# Reshaping a minibinder against an ATP-binding region

The target is an ATP-binding region: MHVAALITGGKDSLYATMLAMKKGHIIECLVSMRPKRADSWMFHYPNIHLTNLLSDATGIPLILVETSGIKEEELEDLKRVLARLDIDGVVSGAIASRYQKIRINRICRELGLKSITPLWQRDPAKLLAEMIDADLKIIVTAVAALGLDETWLGRRLDKKALSDLIKLSEKYGINVCGDGGEMETLVLDAPIFKKSIKILKAKRVWEGDSGYLLIEGAKLVNKS

The starting design is a 64-residue minibinder: MLRLLEVESETDEFGTSLSFFFEDDHGVPITIYVPNANDASLDRARGILRVRNQLIRFYPDDRR

Structure prediction before any mutation:
Amino acid sequence: MHVAALITGGKDSLYATMLAMKKGHIIECLVSMRPKRADSWMFHYPNIHLTNLLSDATGIPLILVETSGIKEEELEDLKRVLARLDIDGVVSGAIASRYQKIRINRICRELGLKSITPLWQRDPAKLLAEMIDADLKIIVTAVAALGLDETWLGRRLDKKALSDLIKLSEKYGINVCGDGGEMETLVLDAPIFKKSIKILKAKRVWEGDSGYLLIEGAKLVNKS
Amino acid sequence: MLRLLEVESETDEFGTSLSFFFEDDHGVPITIYVPNANDASLDRARGILRVRNQLIRFYPDDRR
């Protein structure tokens, strides 16, 4: 099928896209939803340039929709965009959020599109291990949970980080994939990337019990 | 119906990219980013959108 991929730049949406491609689906475009007026949220969100780098890295065209940030309006904005696309389905990275899955499935049903959720109800620890084994290069870009301190910002999610997250999950009940909002991620490289993303300059911003990585510069580089 | 507001290009060591800036009927800004723009990638972008008369062709003499 020809599909649109709902993309955030994070590990879940990217890995879901990879799994859809592995099943023989053709990714016609990436679709990303961003709040209007990035200046009102500038400390917590990557700028439009990082989303463009993901498009550059994969070679797949990107559609960016600037929405109000109000959930019901975002869903209607998304529906109108998807209705204009010459596609058969939509792939998304939903794992456990019934809210997201039900809303995306409703839009797809109303538009006659197939909803593809390859990560749905996967075990978080096994899923993150699978992403690491699939050569996704993932860094943490935001944290908001007990046990996730400032040192997690910019940390590569490798086997050691997975082990640490499993221990924190056992101690505090956090989701190892961060699906409850415990962390946000950025994928810097993956098998589907034609070029990788290099962070040139970044700053940790800590706000007492949560924080984010402010990426001040990034570029494409050839894969070595 | 999408209304085209602006087209921008960027060229670097990896090639040329195009950004198409639209506004929909509800005032929502929509940007279409085309990496490694060439005739084939532009045809693909037009096919994706089904935007007939609103998609601007690249002309050597006309840049916006």

No experiment stands behind this account: structures and binding effects alike are computed.

The binder's third strand pairs with the target's backbone at Leu62, Leu64 and Glu66. Binder Asp24 and His26 meet target Arg80, while binder Phe14 rests against target Lys195, Leu220, Val221 and Asn222. Each mutant carries binder replacements and is compared with the baseline, the best design so far.

## Tyr33 to Leu, Pro35 to Ile

Problem: What follows from changing strand 3 and the adjoining loop?

Solution: Predicted affinity is much higher, and this mutant becomes the baseline. Leu33 keeps target Asn52 and the backbone pairing but loses tyrosine's hydrogen bond to target Asp56. Ile35 covers less than proline did. The binder shifts, gaining contact with target Gly59, Pro61 and Ile63, so the new seating may matter more than either side chain.

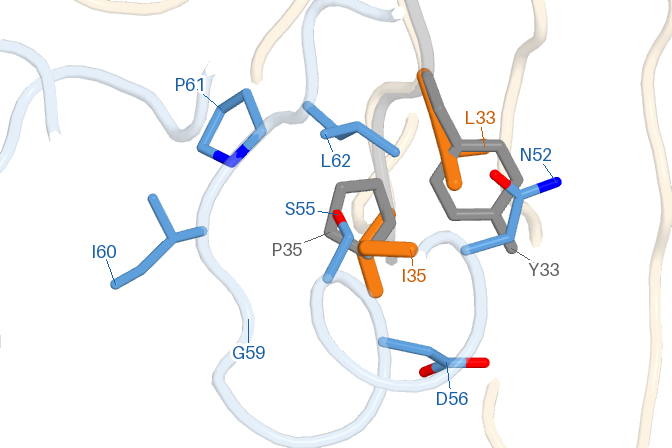
Tyr33 to Leu and Pro35 to Ile near target Asn52, Asp56 and Leu62, with old side chains gray, new ones orange and target residues blue. Throughout, dashed lines are the polar contacts of just the one model drawn; the description keeps to bonds found in a majority of the models.

## Leu33 to Tyr, Leu55 to Arg

Problem: How does tyrosine fare alongside a new charge in strand 6?

Solution: The pair is predicted to diminish binding sharply. Leu33 lies against target Asn52 and Leu55 only grazes target Arg84, but the mutant cannot be placed reliably. Repulsion between the arginines is one possibility.

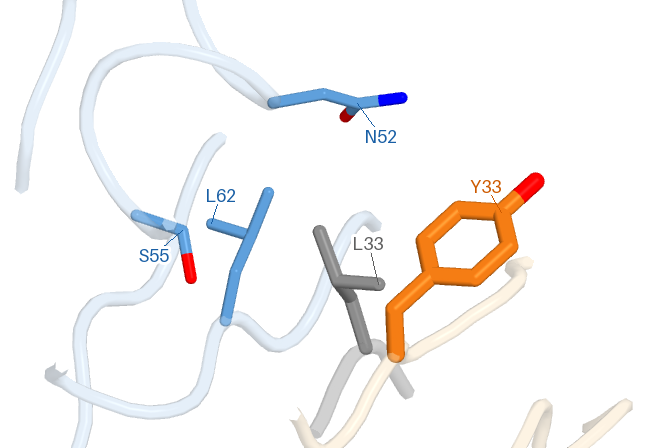
Leu33 to Tyr, overlaid on the earlier pose, near target Asn52, Ser55 and Leu62.

## Pro29 to Arg, Val51 to Pro

Problem: What if proline leaves strand 3 and enters strand 5?

Solution: This mutant scores far below the baseline. Pro29 contacts target Lys36 and Glu66, and Val51 target Pro61; afterward, no dependable pose emerges. Proline lacks a backbone NH and may disrupt strand 5.

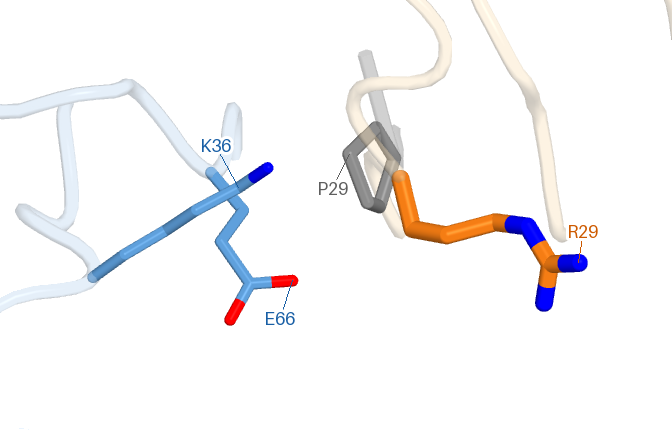
Pro29 to Arg, overlaid on the earlier pose, near target Lys36 and Glu66.

## Ile30 to Phe, Leu33 to Phe

Problem: What do aromatic rings do in strand 3?

Solution: The mutant is predicted to bind much more weakly. Phe30 adds target Ile63 to isoleucine's contacts, and Phe33 trades target Asn52 for Ser55 and Asp56. Binder Ile32 and Ile35 lose contacts, suggesting that the rings displace their neighbors.

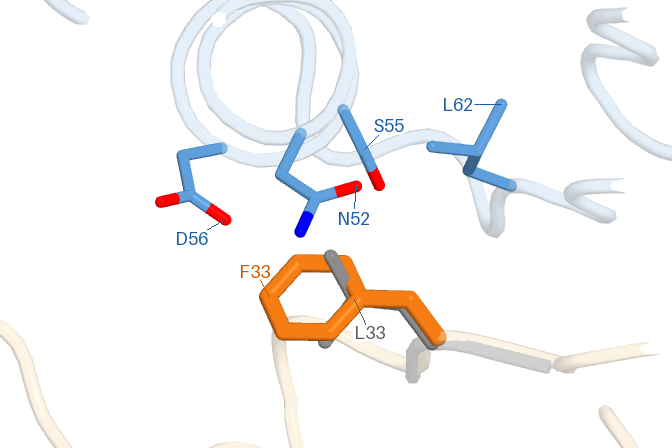
Leu33 to Phe near target Asn52, Ser55, Asp56 and Leu62.

## His26 to Gln, Val28 to His

Problem: Can histidine move from a loop into strand 3?

Solution: Predicted affinity is much lower. Gln26 loses histidine's hydrogen bond to target Arg80, and His28 leaves target Asp77 for Arg80. The binder shifts, pulling its Phe14 off target Lys195, Leu220 and Val221, a plausible cost.

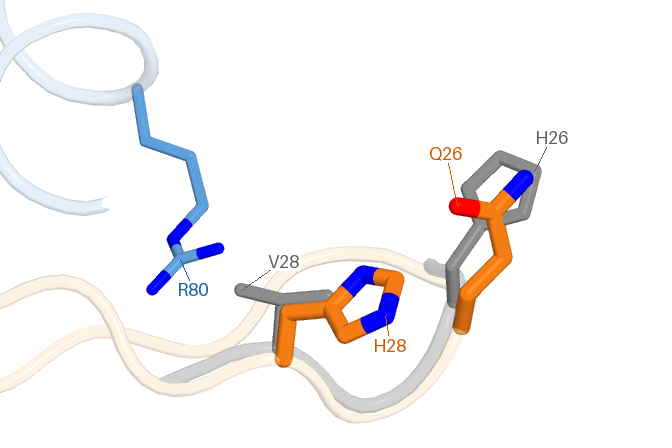
Val28 to His and His26 to Gln near target Arg80, with the old binder overlaid on the new pose.

## Leu2 to Met, Pro29 to Ile

Problem: What about hydrophobic replacements in strands 1 and 3?

Solution: They are predicted to be very damaging. Met2 retains target Arg84, while Ile29 keeps target Glu66 but loses Lys36, and the pose moves. Such modest contact changes leave the drop largely unexplained.

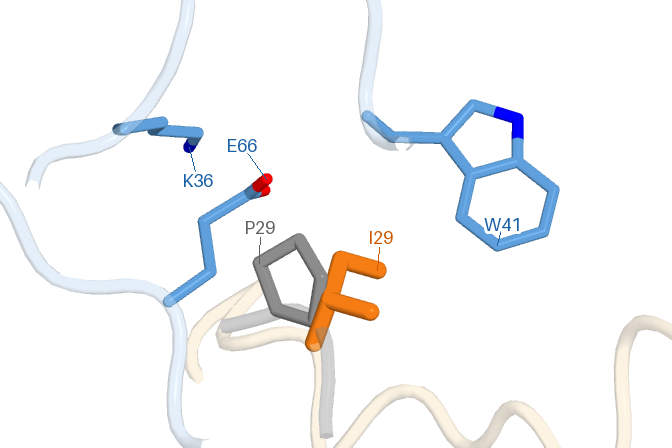
Pro29 to Ile near target Lys36, Trp41 and Glu66.

## Ile30 to Val, Thr31 to Ser

Problem: How does strand 3 respond to trimming?

Solution: The mutant scores well below the baseline. Val30 leaves target Val65 and Val81 for Arg80, and Ser31 loses threonine's backbone pairing with target Leu64. Binder Phe14 also relocates, consistent with the strand slipping out of register.

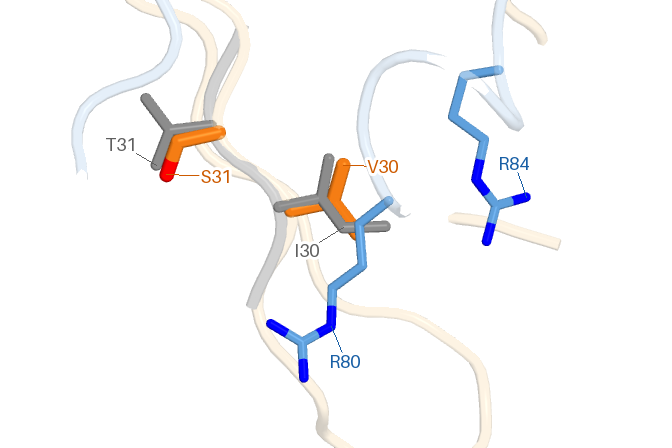
Ile30 to Val and Thr31 to Ser near target Arg80 and Arg84, with the old binder overlaid on the new pose.

## Ile35 to Pro, Arg57 to Pro

Problem: What comes of prolines in the loop and strand 6?

Solution: The mutant is predicted to bind more tightly and becomes the baseline. Beyond isoleucine's contacts with target Ser55 and Asp56, Pro35 reaches Gly59, Ile60 and Pro61. Its compact ring may suit that turn, but position 57, without lasting target contact before or after, could contribute indirectly.

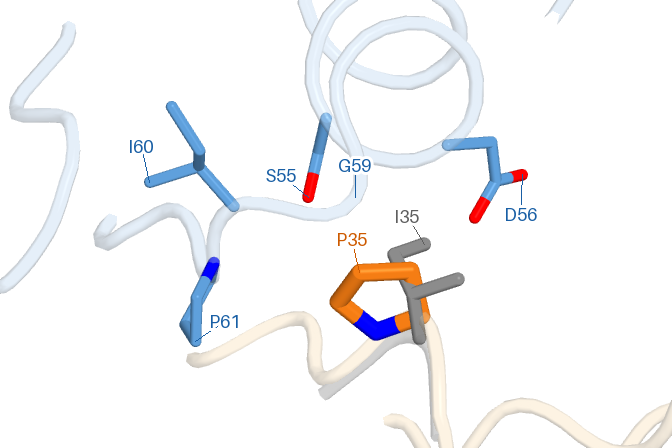
Ile35 to Pro near target Ser55, Asp56, Gly59, Ile60 and Pro61.

## Pro35 to Gly, Gln54 to Glu

Problem: What happens with a more flexible loop and an acid in strand 6?

Solution: This is predicted to diminish binding greatly. Gly35 surrenders nearly all of proline's packing. Glu54 keeps glutamine's hydrogen bond to the target's Asp86 backbone but brings negative charge near target Glu28, which loses its hydrogen bond to binder Asn53. Either replacement could be responsible.

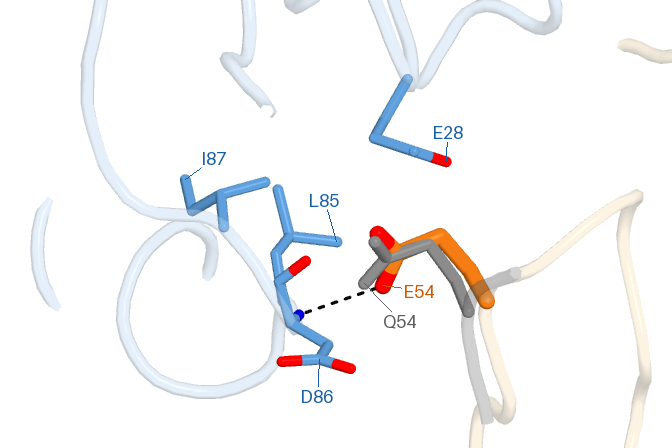
Gln54 to Glu near target Glu28, Leu85, Asp86 and Ile87.

## Val28 to His, Leu33 to Phe

Problem: How do these strand 3 replacements behave together?

Solution: Predicted affinity is lower. His28 turns valine's packing against target Asp77 into a hydrogen bond, and Phe33 exchanges packing on target Leu62 for Ser55 and Asp56. Binder Asp24 loses its salt bridge to target Arg80, perhaps outweighing the additions.

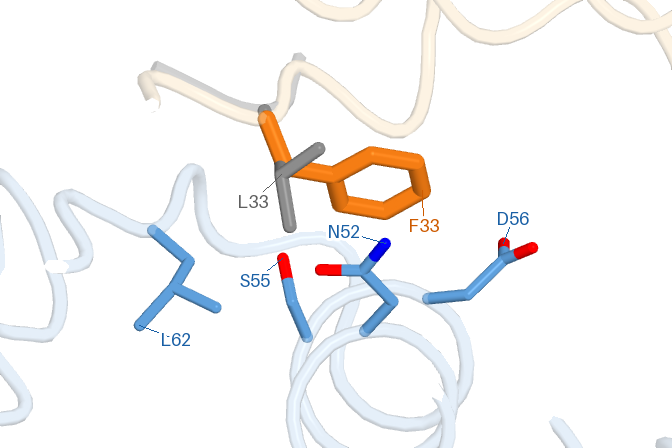
Leu33 to Phe near target Asn52, Ser55, Asp56 and Leu62.

## Met1 to Ile, Arg52 to Leu

Problem: What do branched hydrophobic residues do at the terminus and in a loop?

Solution: The mutant is predicted to bind far more weakly. Position 1 still only brushes target Arg84. Arg52 hydrogen-bonds to the target's Gly59 backbone, which leucine's side chain cannot do. Leu52 instead meets target Arg84 as the binder shifts, suggesting a lost anchor.

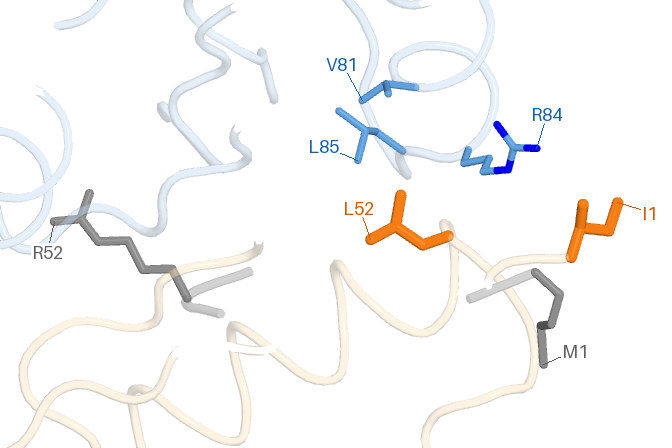
Arg52 to Leu and Met1 to Ile near target Val81, Arg84 and Leu85, with the old binder overlaid on the new pose.

## Val28 to Thr, Leu33 to Tyr

Problem: What do hydroxyl groups bring to strand 3?

Solution: They are predicted to be tolerated, scoring about level with the baseline, which stays. Thr28 keeps valine's packing on target Asp77 and adds a hydrogen bond; Tyr33 adds another to target Asp56. Binder Asp24 now lies near the like-charged target Asp77, possibly offsetting these gains.

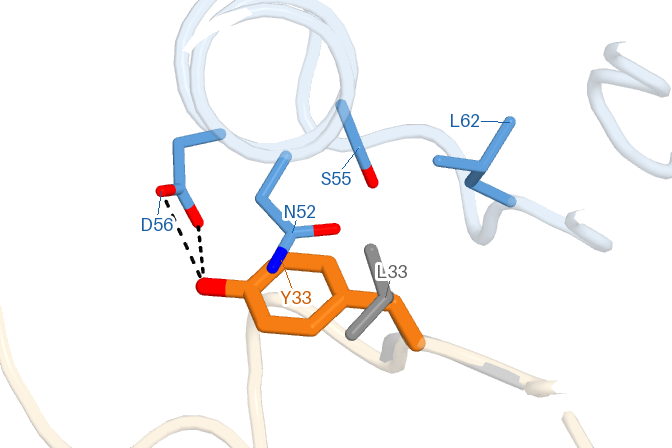
Leu33 to Tyr near target Asn52, Ser55, Asp56 and Leu62.

## Val28 to Tyr, Thr31 to Phe

Problem: How does strand 3 take bulk at these positions?

Solution: The mutant scores far below the baseline. Tyr28 scarcely reaches target Asp77, where valine sits, while Phe31 keeps the backbone pairing and adds packing on target Asn52 and Leu64. Binder Asp24 and His26 both loosen from target Arg80, a likely penalty.

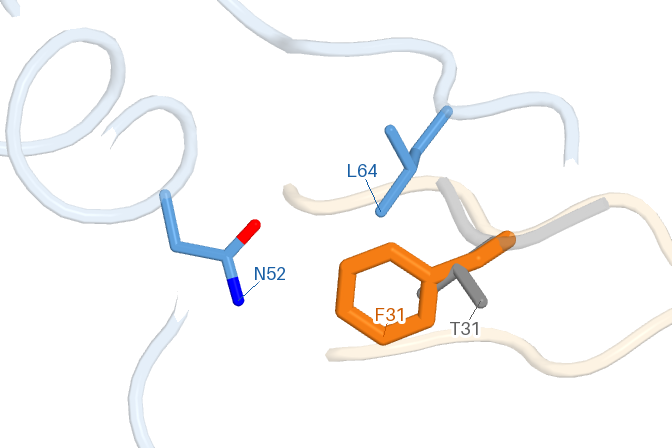
Thr31 to Phe near target Asn52 and Leu64.

## Asp24 to Glu, Ile32 to Thr

Problem: What follows from a longer acid in strand 2 and a polar residue in strand 3?

Solution: Predicted affinity is sharply lower. Glu24 extends aspartate's salt bridging from target Arg80 to Arg84, but approaches target Asp77. Position 32 remains marginal to the interface. Repulsion or poorer binder packing might contribute; the contacts do not settle it.

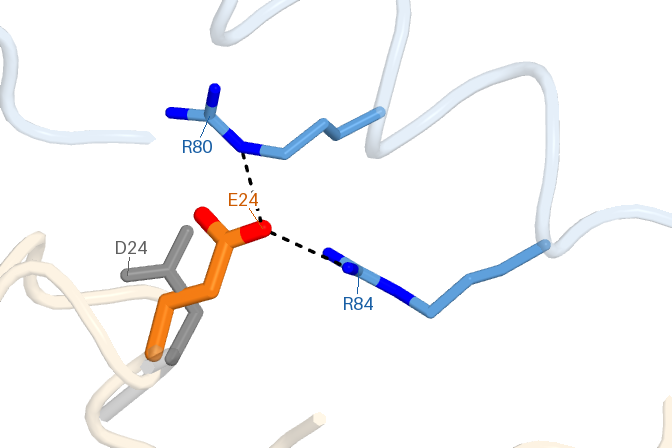
Asp24 to Glu near target Arg80 and Arg84.

## His26 to Asp, Leu33 to Tyr

Problem: How does an acidic loop residue combine with tyrosine?

Solution: Predicted affinity is essentially unchanged, so the baseline stays. Asp26 substitutes a salt bridge for histidine's hydrogen bond to target Arg80, and Tyr33 again bonds to target Asp56. Tolerated here too, tyrosine makes Arg55 the likelier culprit in their earlier pairing.

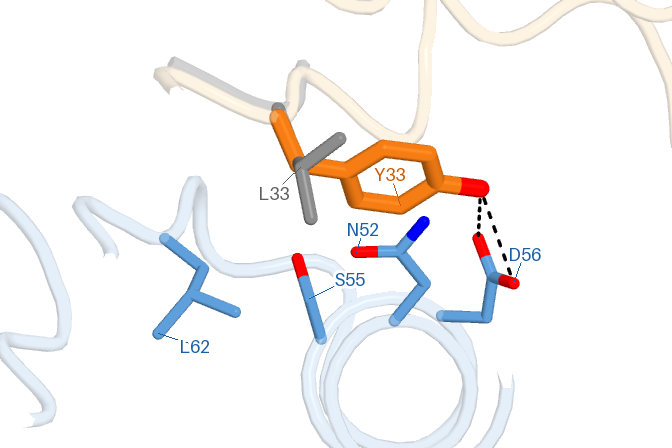
Leu33 to Tyr near target Asn52, Ser55, Asp56 and Leu62.

## What this target wants

The best design carries Tyr33 to Leu and Arg57 to Pro, with Pro35 restored: MLRLLEVESETDEFGTSLSFFFEDDHGVPITILVPNANDASLDRARGILRVRNQLIPFYPDDRR

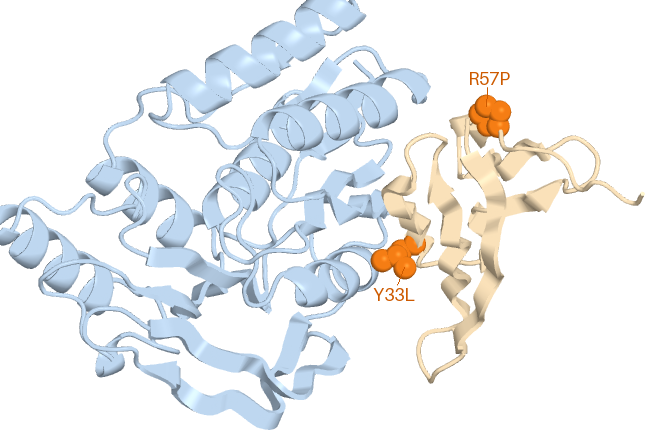
The final complex, with the target pale blue, the binder pale orange and side chains differing from the start as orange spheres.

Its modelled interface is confident, and it is predicted to bind much more tightly than the start. Because replacements come in pairs, individual preferences remain inferences.

The predictions favor binder Pro29, Thr31 and Leu33 pairing with the target's strand, with tyrosine acceptable at 33. They favor Pro35 against the target's Ser55 to Pro61 stretch, and Phe14 beside target Leu220 and Val221. Target Arg80 suits binder Asp24 together with histidine or aspartate at 26, while target Asp77 suits a small valine or threonine at 28. Binder Arg52, Asn53 and neutral Gln54 supply hydrogen bonds to target Gly59, Glu28 and Asp86, respectively.

The predictions disfavor mutants with rings at binder positions 28, 30 or 31, phenylalanine at 33, glycine at 35, or an acid facing target Glu28. Added contacts do not appear to compensate for losing the strand register or the salt bridge to target Arg80.